Researcher: The target is GreA, a bacterial transcription elongation factor, here from the Terrabacteria group.

Its sequence is: MADKVYPMTEEGKAQLEAELENLKTVKRPEVIDRIKVARGFGDLSENSEYESAKDEQSTVESRIVAVETMLRYAQIIDANDAASDEVTLGRKVTFVEDGDDEEETYQIVGAAEADAFAGKISNESPIAQALVGKKVGDKVDIVTPGGQMTVKIVKVEG

The starting minibinder, 80 residues long, is: SEVMRRIEEIIEKLFKALEGRPRSLMRALIKLFLAVEELSEEKKREIEKKFREILERMEREGDPEKALREMVDAYKEVRQ

Structure prediction before any mutation:
Amino acid sequence: MADKVYPMTEEGKAQLEAELENLKTVKRPEVIDRIKVARGFGDLSENSEYESAKDEQSTVESRIVAVETMLRYAQIIDANDAASDEVTLGRKVTFVEDGDDEEETYQIVGAAEADAFAGKISNESPIAQALVGKKVGDKVDIVTPGGQMTVKIVKVEG
Amino acid sequence: SEVMRRIEEIIEKLFKALEGRPRSLMRALIKLFLAVEELSEEKKREIEKKFREILERMEREGDPEKALREMVDAYKEVRQ
């Protein structure tokens, strides 16, 4: 924990910086106000909103701490420094499941940059962890909530 | 998180309901799972509520492909 670094791209760092500002200047004041309003009511439904607002406050404050920690220990990764055919942080990996011909492509990114529908998966995800360190031509077993799937890496870019 | 565990259980049931269907549906569900993992805890709680309603409807109607589409739509709405 104390030696953890958080790999990310320059874009990922900028996104975290923007999130931190929003949390501190927008979300934190909003939840404080929600708590004040909830405390102003003296009926049973007021307890429910108060508890919800306190839960949100805890979430906002935990996220602030997490983002501050990631930024403090950020390690900026430039994909151009990496070896050519190995799956590493910053690279796009294309693979195909055994028995299928449809390719899937994901960029391996730090957790701060993850956006699965944009094709960016966290290097901490089980899928990414199975792929990192592998090379074009390797067969890899990936565990998913639906079971195990075997894929072959067909391309690495970046 | 406890909410993510409950979401995973819902998604596992949809995986089982999609057995025998085209693999592209399984891949879409995997992508949805990865996307939900990225959400804040607040948004995960909203997702759990929506996904549970969709799963209950799927269990009554027997249409897992519709359920997947509804879950993707719910994710996109909550993500905003």

Where is the site?

Modeller: It is mostly loops and strands. The target offers an acidic stretch from Glu97 to Glu104, a loop from Ala114 to Phe117, nonpolar surface around Pro126 and Ile127, and a loop bearing Pro145. Below, numbers above 80 belong to the target and the rest to the binder. All the structures and outcomes are a model's predictions, unverified by experiment.

Researcher: Would swapping the binder's arginine 23 to leucine and arginine 27 to histidine give a stronger or a weaker candidate?

Modeller: Weaker, the prediction suggests. Arg23 forms a salt bridge with the target's Glu97, and Arg27 with Asp100, Glu102 and Glu104. Leu23 only rests against Asp100, while His27 hydrogen-bonds to Asp100 and Glu104. Losing the charge pairing probably hurts, though neither swap can be blamed alone.

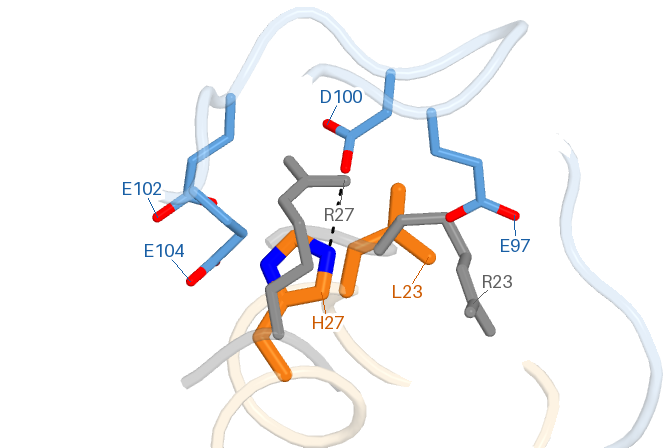
Arginine 23 to leucine and arginine 27 to histidine near Glu97, Asp100, Glu102 and Glu104, with old side chains gray, new ones orange and target residues blue. Only one of the repeated predictions is pictured each time, with dashes for its possible hydrogen bonds; some don't hold up in repeat predictions, and the text doesn't count them.

Researcher: What's phenylalanine 15 to isoleucine likely to do to binding?

Modeller: Diminish it, by prediction. Phe15, in the binder's first helix, lies against the target's Pro145 and Gly146. The candidate cannot be placed reliably, so I can only infer that a flat ring covers this loop better than a branched chain.

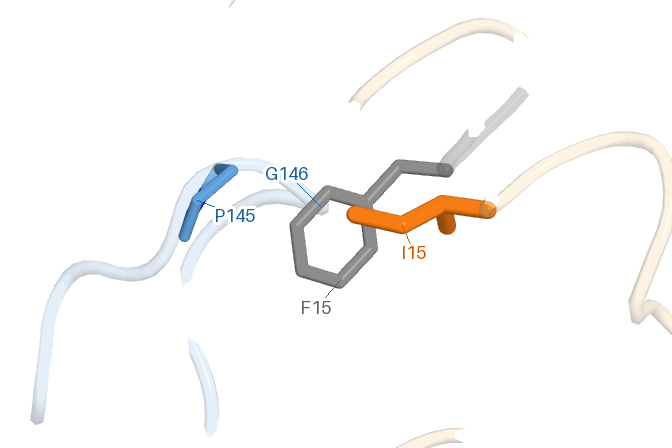
Phenylalanine 15 to isoleucine, beside the target's Pro145 and Gly146.

Researcher: Would arginine 23 to tyrosine hurt the binder's grip?

Modeller: Yes, it is expected to weaken binding. Tyrosine lacks the charge that pairs this second-helix position with Glu97, but its placement is uncertain, which leaves the cause open.

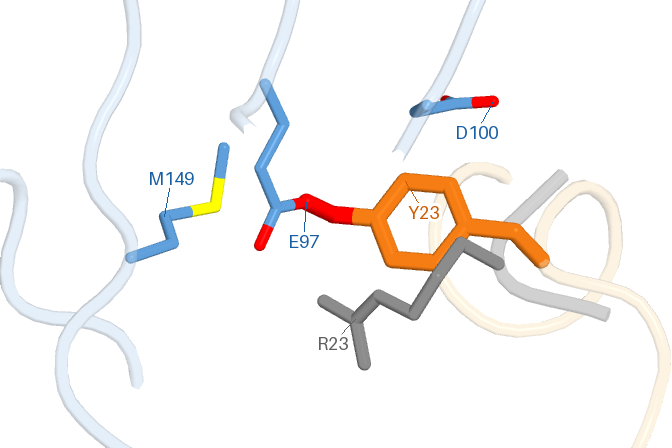
Arginine 23 to tyrosine, with the target's Glu97, Asp100 and Met149.

Researcher: Does isoleucine 30 to serine make this a weaker binder?

Modeller: Yes, weaker as modelled. Ile30, in the second helix, leans on the target's Thr144, whereas serine makes no lasting contact. A small polar side chain probably leaves that surface uncovered.

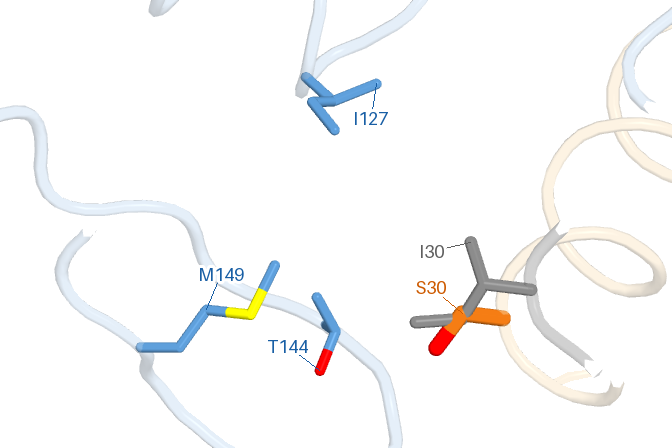
Isoleucine 30 to serine, near the target's Ile127, Thr144 and Met149.

Researcher: Is phenylalanine 33 to tryptophan likely to make the binder stickier?

Modeller: Yes, it is predicted to be far stickier. From the second helix, Phe33 reaches only Pro145, while Trp33 also meets Pro126, Ile127 and Thr144. The binder's Ile30 shifts from Thr144 to Met149. The larger ring seems to span the gap between a target helix and the Pro145 loop. This candidate replaces the start as the incumbent, the design that further swaps build on.

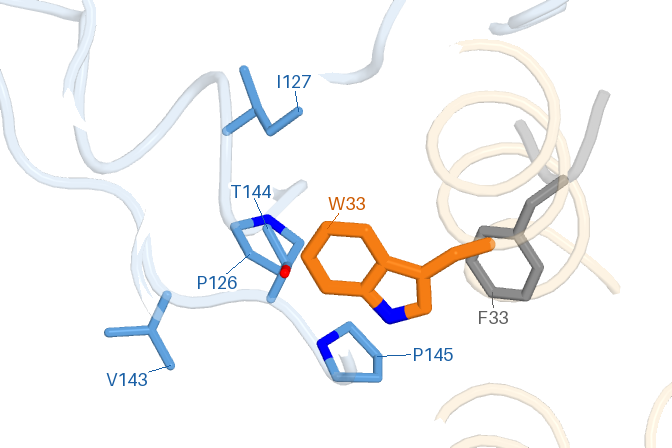
Phenylalanine 33 to tryptophan, among the target's Pro126, Ile127, Val143, Thr144 and Pro145.

Researcher: Is it true that alanine 35 to isoleucine would leave binding unaffected?

Modeller: No, computed binding drops sharply. Ala35, also in the second helix, sits against the target's Phe117, and isoleucine touches Ala116 instead. Its branched, nonpolar bulk may fit poorly so close to that loop.

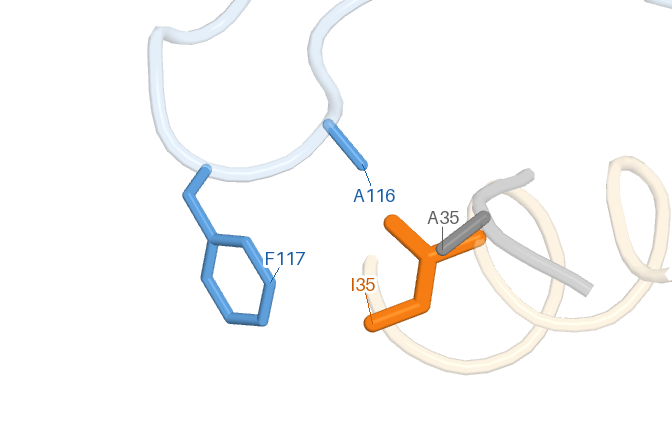
Alanine 35 to isoleucine, beside the target's Ala116 and Phe117.

Researcher: Would arginine 23 to lysine make a stronger or a weaker candidate?

Modeller: Neither; it is predicted to be about equivalent. In the incumbent, Arg23 pairs with Glu97 and Asp100. Lysine touches Asp100 without a salt bridge, which suggests those bridges are dispensable here.

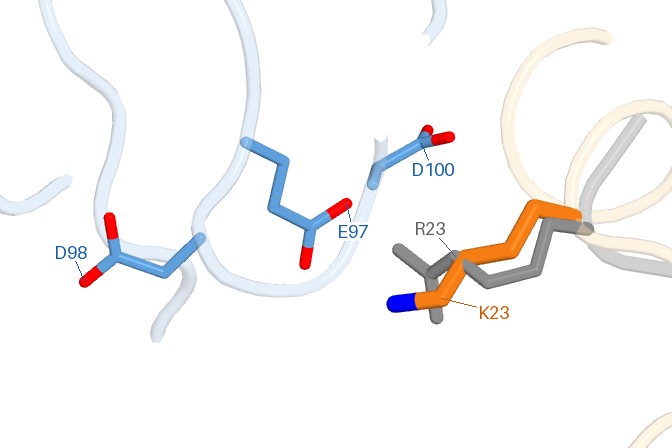
Arginine 23 to lysine, near the target's Glu97, Asp98 and Asp100.

Researcher: What's arginine 23 to phenylalanine likely to do?

Modeller: Likely nothing to modelled binding. The ring lies along Glu97, Gly99 and Asp100, perhaps making up for the lost charge pairing. The similar tyrosine fares worse, but in a design without Trp33, so tolerance here may depend on the rest of the interface. The incumbent keeps Arg23.

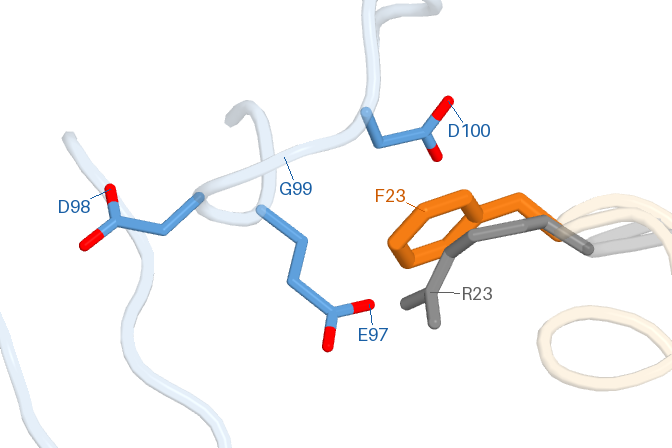
Arginine 23 to phenylalanine, with the target's Glu97, Asp98, Gly99 and Asp100.

Researcher: Would leucine 34 to arginine hurt the grip?

Modeller: Yes, the predicted grip weakens greatly. Leu34, in the second helix, rests on the target's Ile127. No dependable arrangement emerges for arginine, but burying a charge against that greasy surface would plausibly be costly.

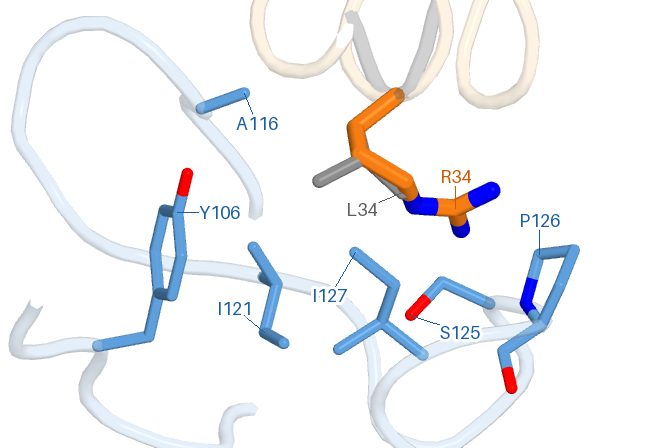
Leucine 34 to arginine, laid onto the earlier design's pose, near the target's Tyr106, Ala116, Ile121 and Ile127.

Researcher: Do phenylalanine 15 to leucine and arginine 23 to alanine together make a weaker binder?

Modeller: Yes, much weaker in the prediction. Leu15 keeps Pro145 but loses Gly146, Ala23 only grazes Asp100, and the binder's Ile30 leaves Met149. Since position 23 can do without its salt bridges, I suspect the missing ring, though the pairing prevents a firm attribution.

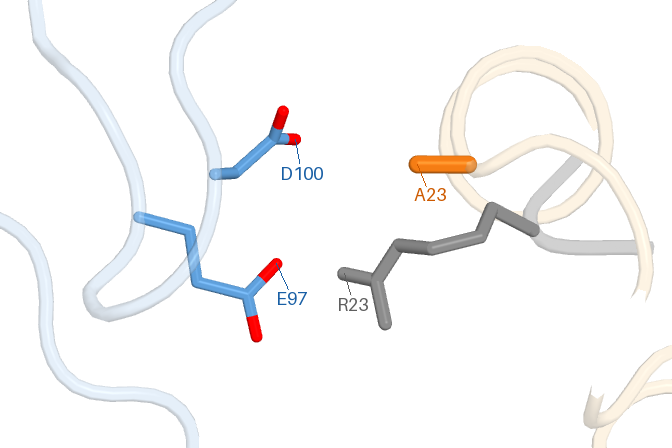
Arginine 23 to alanine, beside the target's Glu97 and Asp100.

Researcher: Are leucine 34 to tyrosine and valine 72 to isoleucine likely to make it stickier?

Modeller: No, far less sticky as computed. Tyr34 keeps Ile127 and adds Tyr106, and position 72, in the fourth helix, touches Phe117 either way. The binder's Glu37 and Arg79 gain contacts, while Glu38 loses Ala114. These contacts don't explain so large a drop.

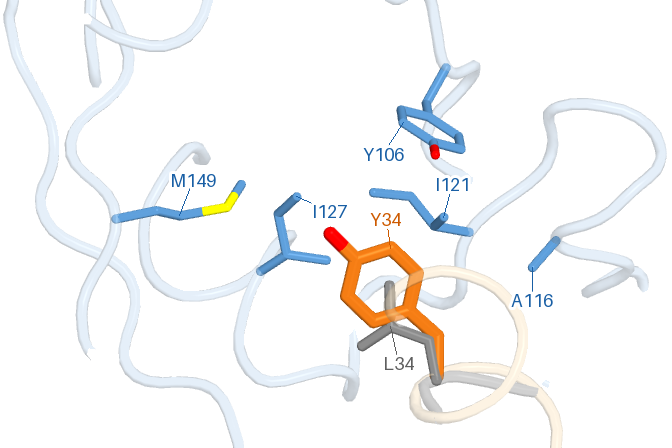
Leucine 34 to tyrosine, with the old binder laid onto the new pose, near the target's Tyr106, Ile121 and Ile127.

Researcher: Is it true that phenylalanine 15 to methionine with isoleucine 30 to serine would leave binding unaffected?

Modeller: No, predicted binding falls steeply. Met15 holds Pro145 but not Gly146, and Ser30 gives up Met149. New contacts from Leu34 to Tyr106 and Glu37 to Pro126 apparently don't compensate. Serine alone harms the starting design, so methionine's share is unclear.

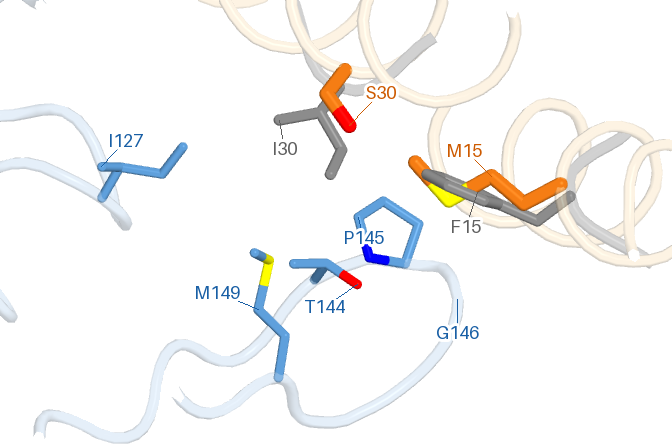
Phenylalanine 15 to methionine and isoleucine 30 to serine, near the target's Thr144, Pro145, Gly146 and Met149.

Researcher: Would lysine 31 to arginine be a stronger or a weaker candidate?

Modeller: Neither; modelled binding is about the same. Lys31, in the second helix, lies against the target's Tyr106 and Phe117. Arginine preserves that, adding a salt bridge to Glu104 and a hydrogen bond to the Phe117 backbone. Such polar bonds may only repay the cost of shedding water. Lys31 stays.

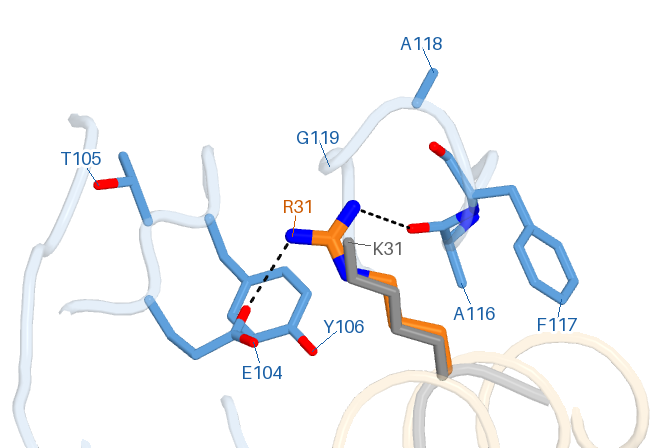
Lysine 31 to arginine, among the target's Glu104, Tyr106, Ala116 and Phe117.

Researcher: What's lysine 31 to tryptophan likely to do to binding?

Modeller: It is expected to diminish it greatly. Tryptophan touches Ala116 and Phe117 and hydrogen-bonds to the Ala116 backbone, but loses Tyr106. The target's Phe117 also parts from the binder's Leu32, Ala35 and Val72, meeting Lys76 and Arg79 instead. The rigid ring probably displaces Phe117 from a nonpolar cradle that flexible lysine and arginine leave intact.

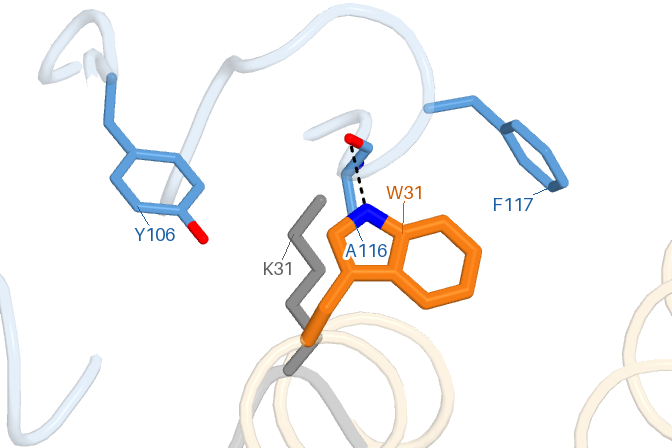
Lysine 31 to tryptophan, with the target's Tyr106, Ala116 and Phe117.

Researcher: Would glutamate 9 to arginine with glutamate 38 to isoleucine hurt the grip?

Modeller: No, predicted binding holds steady. Position 9, in the first helix, has no persistent target contact with either side chain. Position 38, in the second, touches Ala114 with both, so its charge seems unimportant. Neither swap is carried forward.

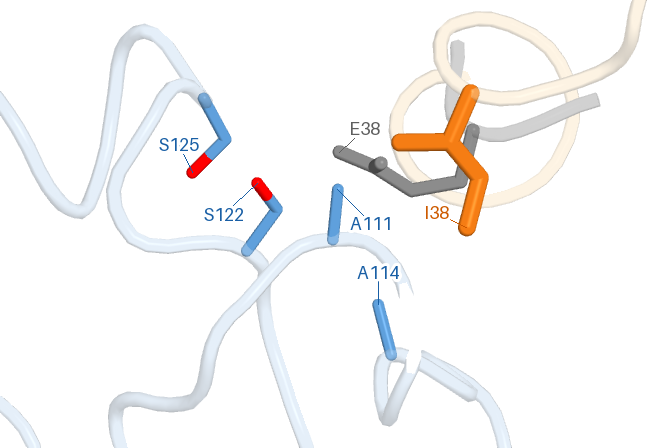
Glutamate 38 to isoleucine, near the target's Ala111, Ala114, Ser122 and Ser125.

Researcher: Does leucine 34 to isoleucine make this a weaker binder?

Modeller: No, computed binding is essentially unchanged. Isoleucine retains Ile127 and adds Ala116 and Ile121, while the binder's Glu37 reaches Pro126 and Glu38 hydrogen-bonds to the Ser122 backbone. A nonpolar chain of this size appears sufficient in either shape, and Leu34 stays.

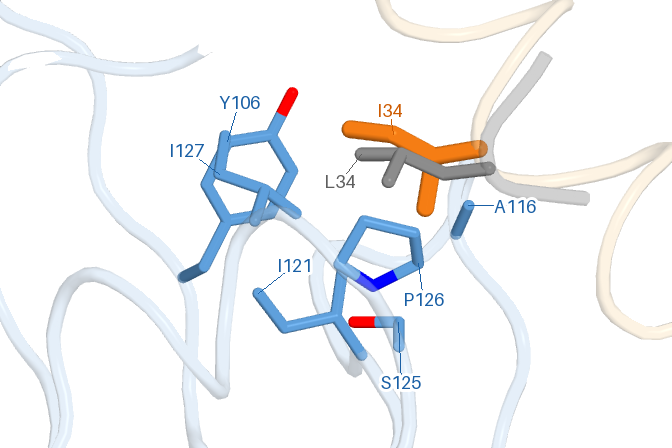
Leucine 34 to isoleucine, among the target's Ala116, Ile121, Pro126 and Ile127.

Researcher: Is alanine 35 to asparagine likely to make the binder stickier?

Modeller: Yes, stickier by prediction. In place of alanine's contact with Phe117, asparagine settles against Asp115 and Ala116, hydrogen-bonding to the former and to the latter's backbone. Leu34 gains Ala116, though Ile30 loses Met149 and Tyr75 loses Phe117. A compact amide seems to match this loop's polar groups as isoleucine cannot. Asn35 joins Trp33 in the incumbent.

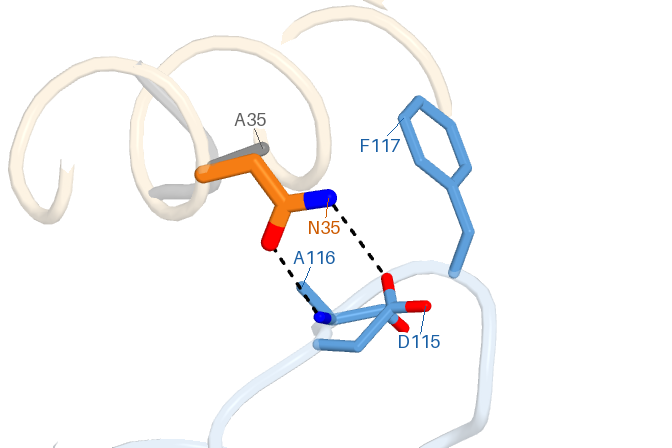
Alanine 35 to asparagine, with the old binder laid onto the new pose, beside the target's Asp115, Ala116 and Phe117.

Researcher: Is it true that alanine 28 to leucine with glutamate 37 to arginine would leave binding unaffected?

Modeller: No, modelled binding rises. Both sit in the second helix. Ala28 merely brushes Phe117, whereas leucine presses against it, as the binder's Tyr75 and Lys76 now do too. Arg37 rests on Pro126, where the incumbent's Glu37 has no stable contact. Enclosing Phe117 more fully may help, but either swap could be responsible. Both enter the incumbent.

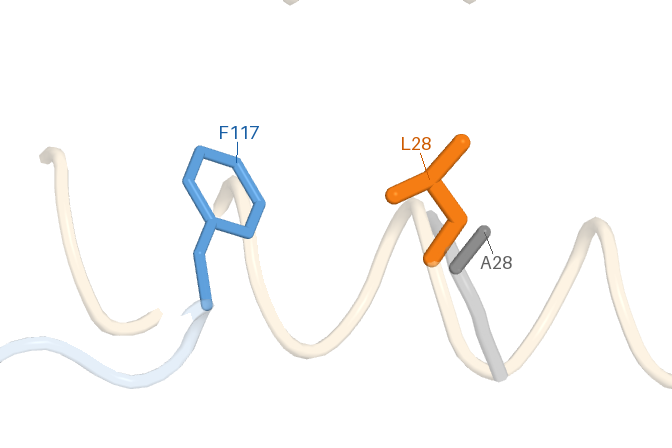
Alanine 28 to leucine, beside the target's Phe117.

Researcher: Would asparagine 35 to tryptophan be a stronger or a weaker candidate?

Modeller: Far weaker, the prediction suggests. Tryptophan keeps the Ala116 backbone bond and touches Phe117, but loses the hydrogen bond to Asp115. Leu28 comes off Phe117, Lys31 leaves Tyr106 and Ala116, and the binder's Glu38 ends up near the similarly charged Asp115. As with isoleucine, bulk here seems to upset the fit against the loop.

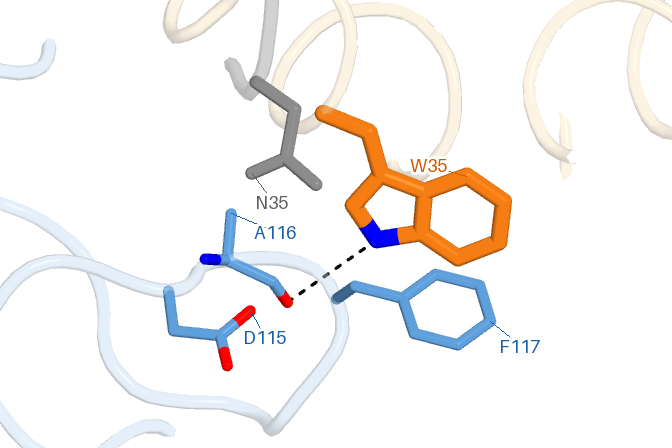
Asparagine 35 to tryptophan, with the target's Asp115, Ala116 and Phe117.

Researcher: Which design comes out best overall?

Modeller: The incumbent carrying alanine 28 to leucine, phenylalanine 33 to tryptophan, alanine 35 to asparagine and glutamate 37 to arginine. It is predicted to bind far better than the start, with a confidently modelled interface.

Its sequence is: SEVMRRIEEIIEKLFKALEGRPRSLMRLLIKLWLNVRELSEEKKREIEKKFREILERMEREGDPEKALREMVDAYKEVRQ

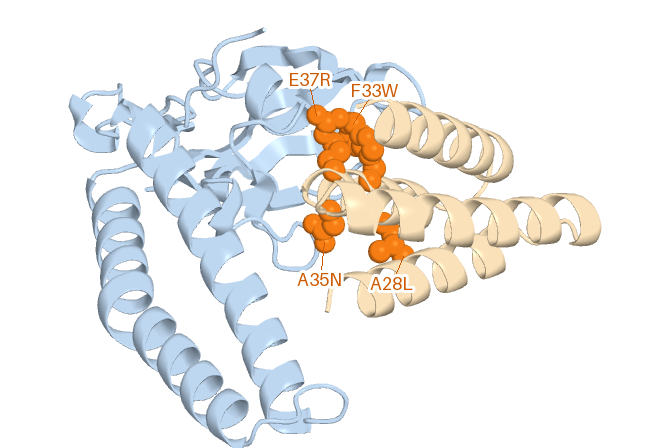
The whole final complex, with the target pale blue, the binder pale orange and side chains that differ from the start as orange spheres.

Researcher: What does this target want from a binder?

Modeller: The predictions favor an interface carried by the binder's second helix. They prefer tryptophan at 33 to span the target's Pro126 and Pro145, leucine or isoleucine at 34 against Ile127, and asparagine at 35 to hydrogen-bond with Asp115 and Ala116. Position 31 suits a long, flexible lysine or arginine. Nonpolar Ile30 and, on the first helix, aromatic Phe15 are worth keeping.

Leu28 and Arg37 are favored as a pair, with Leu28 joining Leu32 and the fourth helix around the target's Phe117. Arg27 complements the acidic stretch, though its contribution is never isolated, and position 23 accepts lysine or phenylalanine when Trp33 is present.

The predictions argue against serine at 30, tryptophan at 31, arginine at 34, bulky nonpolar side chains at 35 and giving up the ring at 15. Added contacts alone are a poor guide, and a swap seems to fare best when it fits its own patch and leaves the target's Phe117 well enclosed.